Biochemist: The target is a carboxymuconolactone decarboxylase-like domain-containing protein from Actinomycetes.

Target sequence: MRSKHGPYIDKFYPEPYKQLVEVSKTLKKIYPEVDLPESLIELVSVRVSQINGCGTCLSIHVPAARRAGVPEKKLDALPAWRMVDEYTAEEKAALQLAESLTLLDRNEGHLAARTACSVFAEEQVAALEWSIIMINAFNRISIASGHPLL

Starting minibinder: RPYRRRPRSPRFRRLARELQRLAHERLDAIAASGKAGTSAAIDESVELDQMEMYYAEGDDEDEVEAAVRLLQ

Co-folded model of the target and the binder:
Amino acid sequence: MRSKHGPYIDKFYPEPYKQLVEVSKTLKKIYPEVDLPESLIELVSVRVSQINGCGTCLSIHVPAARRAGVPEKKLDALPAWRMVDEYTAEEKAALQLAESLTLLDRNEGHLAARTACSVFAEEQVAALEWSIIMINAFNRISIASGHPLL
Amino acid sequence: RPYRRRPRSPRFRRLARELQRLAHERLDAIAASGKAGTSAAIDESVELDQMEMYYAEGDDEDEVEAAVRLLQ
Repeated sequence: MRSKHGPYIDKFYPEPYKQLVEVSKTLKKIYPEVDLPESLIELVSVRVSQINGCGTCLSIHVPAARRAGVPEKKLDALPAWRMVDEYTAEEKAALQLAESLTLLDRNEGHLAARTACSVFAEEQVAALEWSIIMINAFNRISIASGHPLL
Repeated sequence: RPYRRRPRSPRFRRLARELQRLAHERLDAIAASGKAGTSAAIDESVELDQMEMYYAEGDDEDEVEAAVRLLQ
């Protein structure tokens, strides 16, 4: 048996993968323009990668979160974010949005969107939702491909 | 034939760890600089993350060695 996973889809079709990388670059230039700190974006990326079980993406985003200034206590407690007082209202709203868009629970999606709109401006919500879509896409590329922990 | 996986040799594993170390060193330097928010620094940071992922996730010694040399 060759492999228990399919092909490395990013190596098989590098052109669509390169376009996703360009979207990431575009979004990273948008976040500061709409006052979304890198620490928030990386915290969300770590949480989404935890939910999806993407070890490859955690190998990238946990160090990136530390570089962006996320404290170790916030990273260590992240799976319990609903139950602890370590996170700001903005962080909780972003994490709730991230979980609803990752798990695609329709009832929670409406609540998460209303909460996000009460905390963030429309342009911030749009950029956050793009970031969540992108990390989910990269998680799925790595999982489908069977990429290793780096 | 399409891309195929190869067993990872000890040499590949050493090169992949070196690639990761070099990429993280550059990313740490960018984060510590006053230039992290510039368009060029953002592009470089994304490219370093993707270089680490793209080459270290594979099994091709020649590819990962070339990536290591690029960062040295």

Every structure and effect on binding discussed here comes from computation, not experiment.

What does the binder edit V46→L do?

Structural biologist: V46, in helix 2, rests against target K25 and K28. With leucine, the design is a poorer predicted binder, so the start remains the current lead. L46 touches both lysines, but binder E47 loses its salt bridge to target K25, suggesting that the longer side chain disturbs its neighbour.

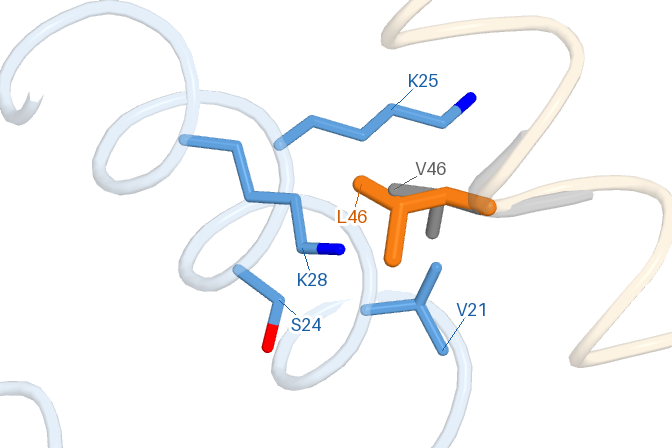
V46→L beside target V21, S24, K25 and K28, with the old side chain gray, the new one orange and target residues blue. The close-ups each come from a single predicted structure, whose polar contacts are dashed; some don't hold up in repeat predictions, and the text doesn't count them.

Biochemist: What about P2→T?

Structural biologist: This proline in the N-terminal loop lies against target F12. The variant is a comparable predicted binder and is not kept. Threonine only grazes F12, while binder Y54 gains contact with target D10. The proline contact seems dispensable.

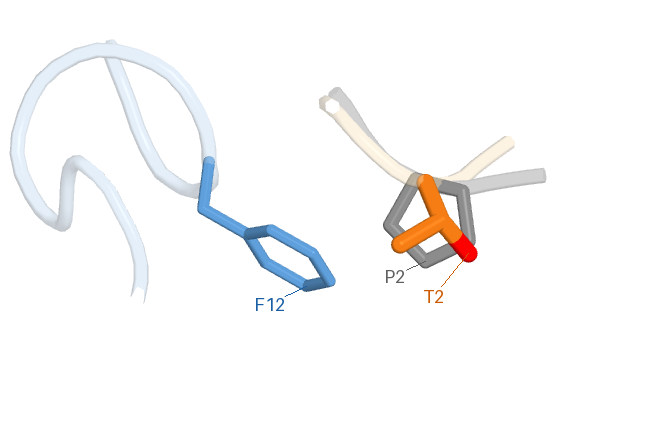
P2→T beside target F12.

Biochemist: And I42→D + V46→W + E57→L?

Structural biologist: All lie in helix 2. I42 touches target K28 and K29, V46 touches K25 and K28, and E57 meets target Y8, H147 and P148. The result is a far poorer predicted binder, with no reliable placement. Tryptophan may crowd the lysines, but the edits cannot be separated.

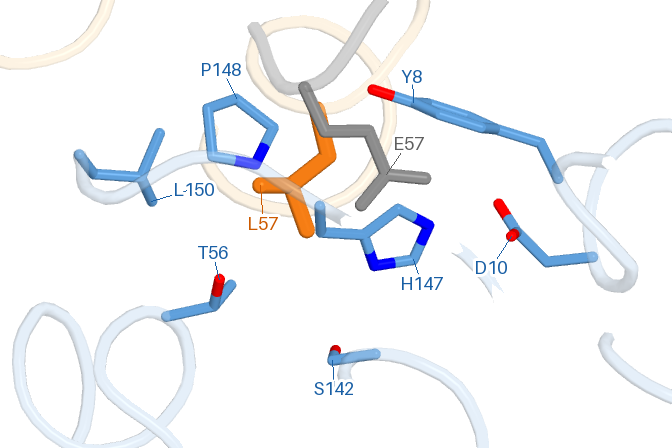
E57→L among target Y8, D10, H147 and P148.

Biochemist: How does E47→Y + Q50→L + M53→I fare?

Structural biologist: Along helix 2, E47 pairs with target K25, Q50 hydrogen-bonds to target Y17, and M53 contacts target T56 and I60. This is a much poorer predicted binder, and its position is uncertain. Tyrosine cannot supply the salt bridge, nor leucine the side-chain hydrogen bond, and either loss could matter.

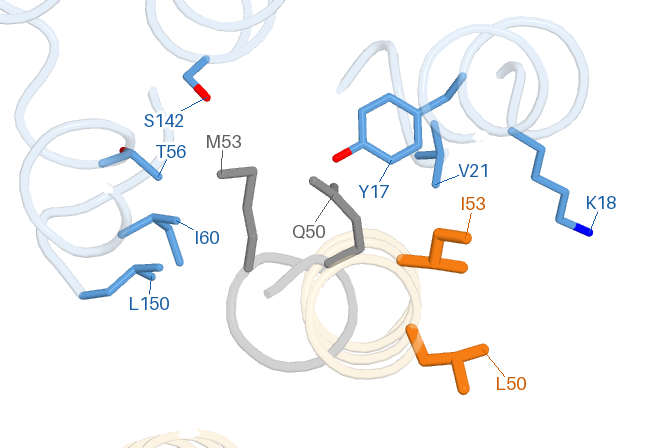
M53→I + Q50→L overlaid on the earlier pose, near target Y17, V21, T56 and I60.

Biochemist: What happens with I42→K + Y54→W + A56→E?

Structural biologist: In helix 2, I42 leans on target K28 and K29, Y54 contacts target K11, and A56 skims target L150. Together the edits make a far poorer predicted binder. No dependable complex emerges, though adding a lysine beside lysines might cause repulsion.

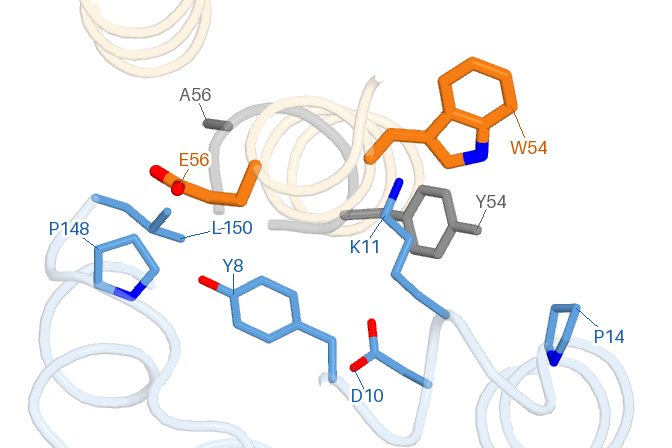
Y54→W + A56→E near target D10, K11, P14 and L150.

Biochemist: And Q20→V + Q50→H + Y54→F?

Structural biologist: Q20, in helix 1, hardly reaches target L150. Q50 touches target Y17 and V21, and Y54 meets target K11 through packing and a backbone hydrogen bond. The combination is a much poorer predicted binder. Its placement is too uncertain for contacts to explain why.

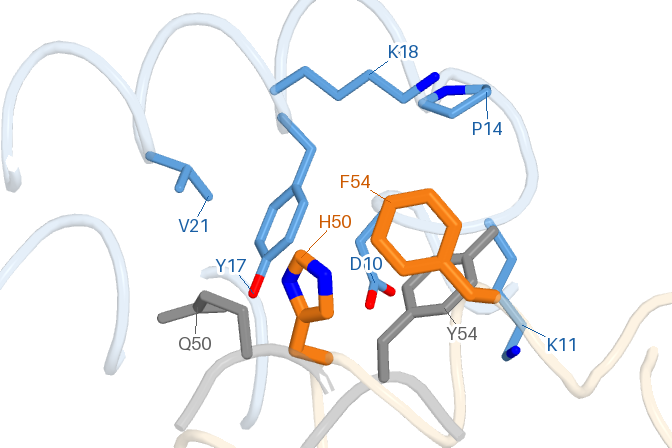
Y54→F + Q50→H overlaid on the earlier pose, near target K11, Y17 and V21.

Biochemist: What comes of S39→W + V46→Y + E47→W?

Structural biologist: These helix 2 residues face the target's lysines: S39 hydrogen-bonds to K29, V46 touches K25 and K28, and E47 pairs with K25. A far poorer predicted binder results, without a trustworthy pose. Three large rings may fit badly here, and the charge pairing is removed.

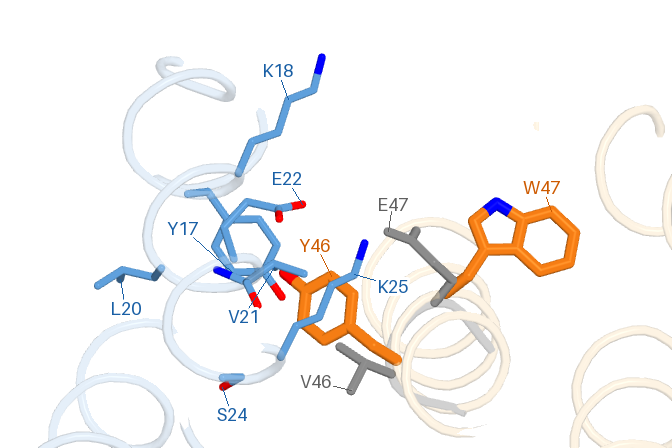
V46→Y + E47→W overlaid on the earlier pose, near target V21, E22 and K25.

Biochemist: What about Q50→H alone?

Structural biologist: Q50 hydrogen-bonds to target Y17 and lies against Y17 and V21. Histidine gives a better predicted binder, which becomes the current lead. H50 keeps those contacts and reaches target F138. Binder E52 gains a hydrogen bond to target S59, and binder M53 meets target I141 and S142. Binder E57 loses its hydrogen bond to target H147 but escapes the like charge of target D10. The ring probably fills this aromatic site better while remaining polar.

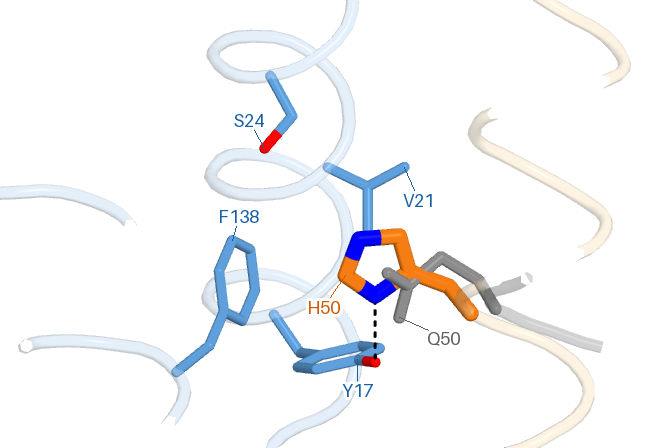
Q50→H among target Y17, V21, S24 and F138.

Biochemist: From there, what does D28→Y + D49→M + D59→Y do?

Structural biologist: D28 in helix 1 forms a salt bridge with target R67, D49 in helix 2 touches target I60, and loop residue D59 touches target Y8. The variant is a far poorer predicted binder and cannot be placed reliably. Losing the salt bridge is one possible cause.

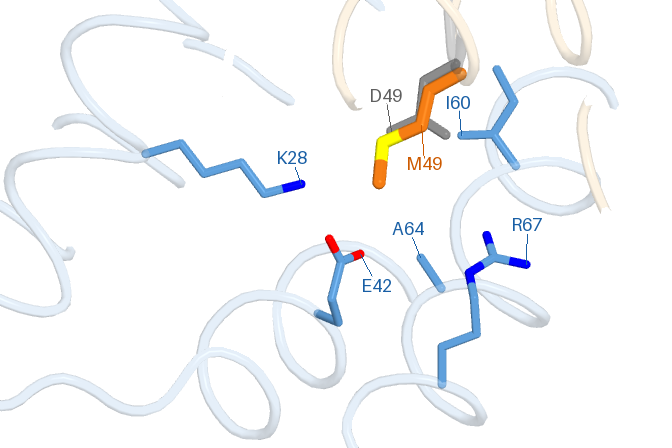
D49→M overlaid on the earlier pose, near target I60, A64 and R67.

Biochemist: And H24→S?

Structural biologist: H24, in helix 1, sits against target P63. Serine makes the design a poorer predicted binder. It merely brushes target R67, and binder E52 loses its hydrogen bond to target S59. Serine is probably too short to replace the ring against proline.

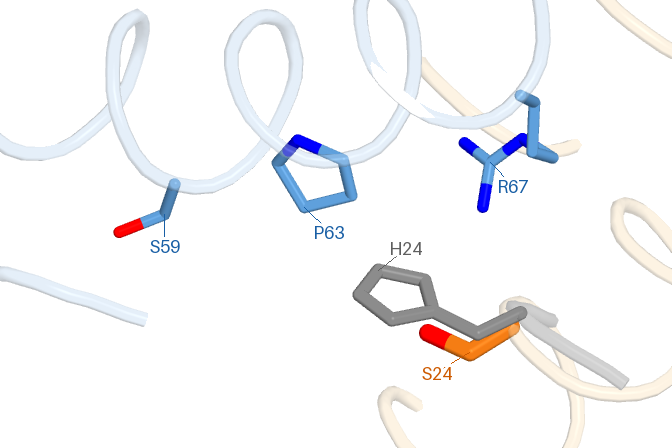
H24→S near target S59, P63 and R67.

Biochemist: How about R8→M + S45→Q + E63→Y?

Structural biologist: Loop residue R8 contacts target P148, S45 in helix 2 grazes target K28, and E63 in helix 3 pairs with target K11. This trial yields a much poorer predicted binder. With no credible pose and such scattered edits, the cause stays open.

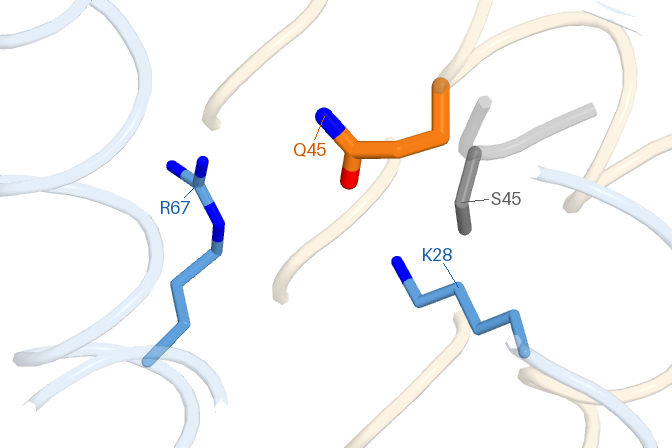
S45→Q overlaid on the earlier pose, near target K28 and R67.

Biochemist: What does L27→V + D28→N + E52→I change?

Structural biologist: In helix 1, L27 rests on target R67 and D28 pairs with its charge. In helix 2, E52 hydrogen-bonds to target S59 and touches I60. The design is a poorer predicted binder. V27 still meets R67, but N28 scarcely does, binder A31 loses that contact, and I52 has no stable partner. Lost polar interactions may outweigh new hydrogen bonds from binder H50 and E57 to target Y17 and S59, respectively.

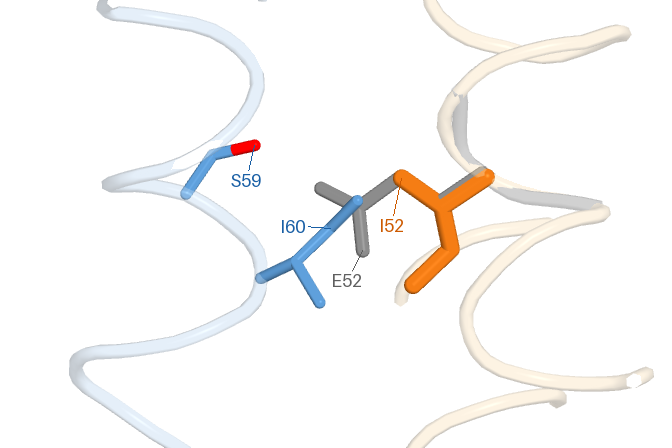
E52→I beside target S59 and I60.

Biochemist: And Q20→V + Y54→F + E57→A?

Structural biologist: In the current lead, Q20 touches target L150, Y54 touches target D10, K11 and Y17, and E57 touches target T56 and H147. This is a better predicted binder, and all three edits carry forward. F54 adds target P14, A57 retains H147, and V20 only skims L150, while binder E52 lets go of target S59 and I60.

The sequence differs from the far poorer Q20→V + Q50→H + Y54→F variant only by E57→A, so alanine makes the difference in that background. Perhaps this spot accommodates a small, neutral side chain more easily than a long acid.

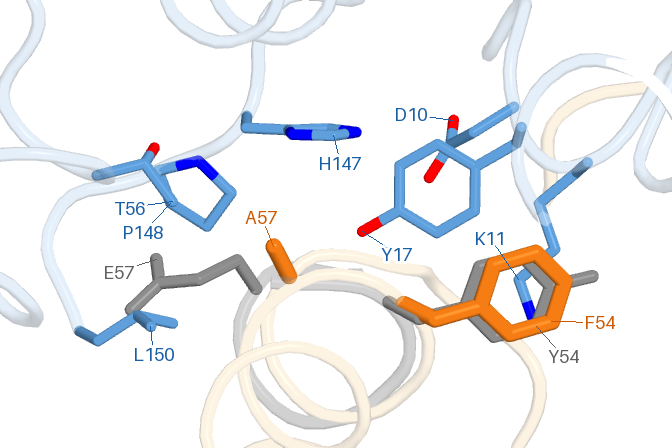
E57→A + Y54→F among target D10, K11, Y17, T56 and H147.

Biochemist: What about L27→Q + E47→W + A57→E?

Structural biologist: L27 contacts target R67, E47 pairs with target K25, and A57 sits against target H147. The edits give a far poorer predicted binder with no settled placement. That fits glutamate being unfavorable at 57, although the other edits could contribute.

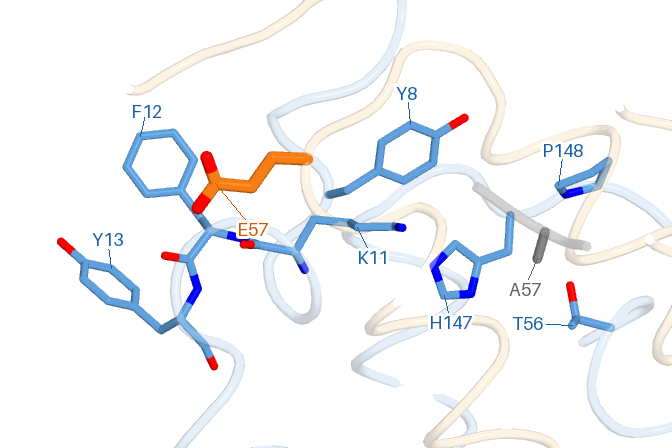
A57→E overlaid on the earlier pose, near target Y8, T56, H147 and P148.

Biochemist: How does E63→R fare?

Structural biologist: E63, in helix 3, forms a salt bridge with target K11. Reversing its charge leaves an about equally good predicted binder, and the current lead stays. R63 finds no lasting partner, and binder Y3 shifts from target Y8 to G6. This salt bridge apparently contributes little.

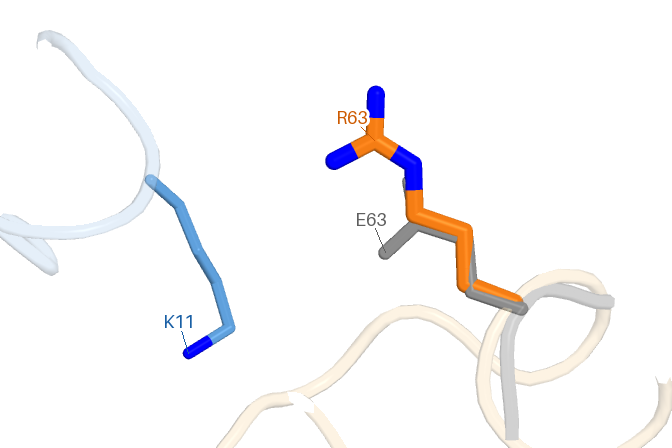
E63→R beside target K11.

Biochemist: And D59→W?

Structural biologist: D59, in the loop after helix 2, touches target Y8. With tryptophan it is a poorer predicted binder. W59 just brushes target K11, binder R8 loses target P148, and binder M53 loses target F138 and S142. The bulky ring may shift the binder, at a cost that new contacts with target K28 and I60 do not repay.

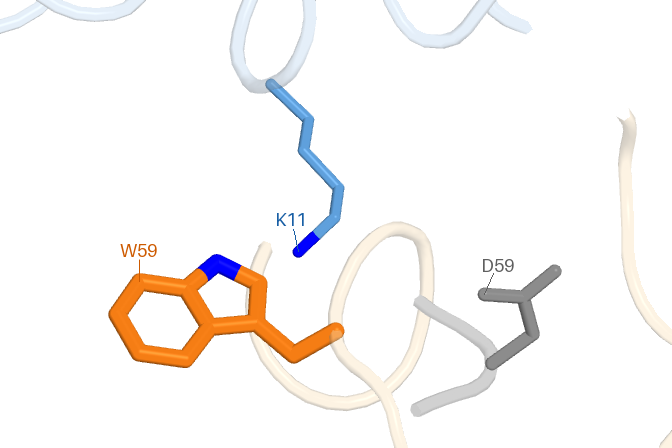
D59→W near target K11, with the old binder overlaid on the new pose.

Biochemist: What happens with A31→L + H50→L + G58→W?

Structural biologist: A31 in helix 1 touches target R67, H50 meets target Y17, V21 and F138, and loop residue G58 grazes target Y8 and K11. The outcome is a much poorer predicted binder whose pose is unresolved. Leucine cannot keep histidine's hydrogen bond to Y17, and the added bulk elsewhere may also interfere.

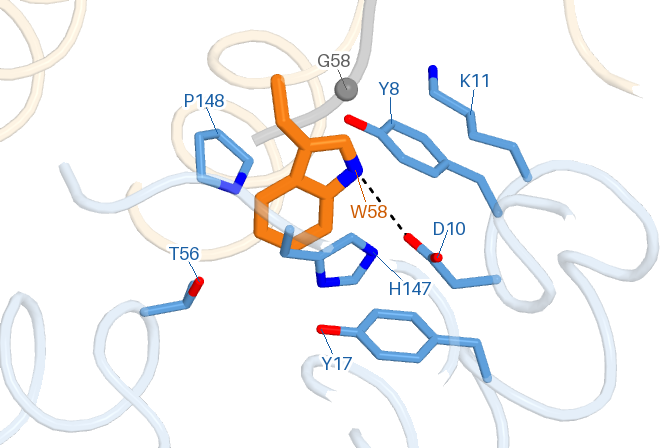
G58→W among target Y8, D10, K11 and H147.

Biochemist: And R8→L + D49→M + M53→L?

Structural biologist: R8 touches target P148, D49 touches target I60, and M53 touches target Y17, F138, I141, S142 and H147. This variant is a better predicted binder and becomes the current lead. L8 has no persistent contact, M49 stays on I60, and L53 keeps only Y17 and H147, so the contacts alone do not explain the gain. Methionine may suit hydrophobic I60 better than aspartate does, but it also appeared in a far poorer combination, and no edit here is isolated.

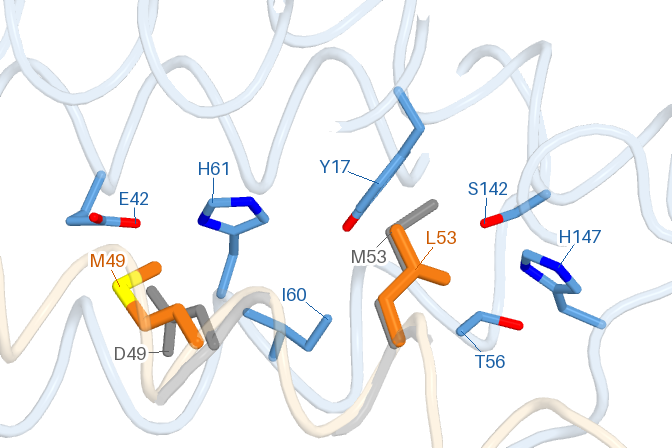
M53→L + D49→M among target Y17, I60, S142 and H147.

Biochemist: Which design ranks best overall?

Structural biologist: That one, a far better predicted binder than the start. It carries R8→L + Q20→V + D49→M + Q50→H + M53→L + Y54→F + E57→A.

Final sequence: RPYRRRPLSPRFRRLARELVRLAHERLDAIAASGKAGTSAAIDESVELMHMELFYAAGDDEDEVEAAVRLLQ

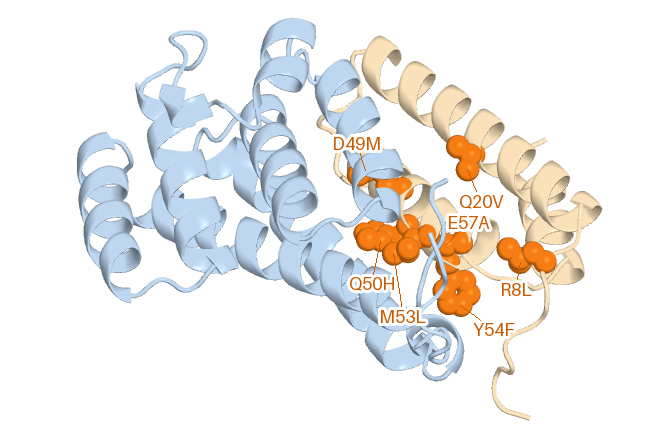
The final complex, with the target pale blue, the binder pale orange and side chains that differ from the start as orange spheres.

Biochemist: So what does this target want from a binder?

Structural biologist: The predictions favor an interface built around helix 2. The clearest preferences are histidine at binder position 50, offering a ring and a hydrogen bond to target Y17, and alanine over glutamate at 57, beside target H147. Hydrophobic binder residues M49, L53 and F54 cover target I60, Y17 and P14, though their support comes only from combined edits.

Toward target K25, K28 and K29, the favored binder keeps aliphatic I42 and V46 against the lysine stems, with acidic D43 and E47 pairing with the charges. In helix 1, it keeps H24 on target P63, and L27, D28 and A31 around target R67. Binder positions 2 and 63 look more tolerant.

The predictions disfavor enlarging binder V46, shrinking H24 to serine and placing tryptophan at 59. Less certainly, because other edits came with them, they also disfavor a charge at 42, aromatics at 47, leucine at 50 and losing the acid at 28.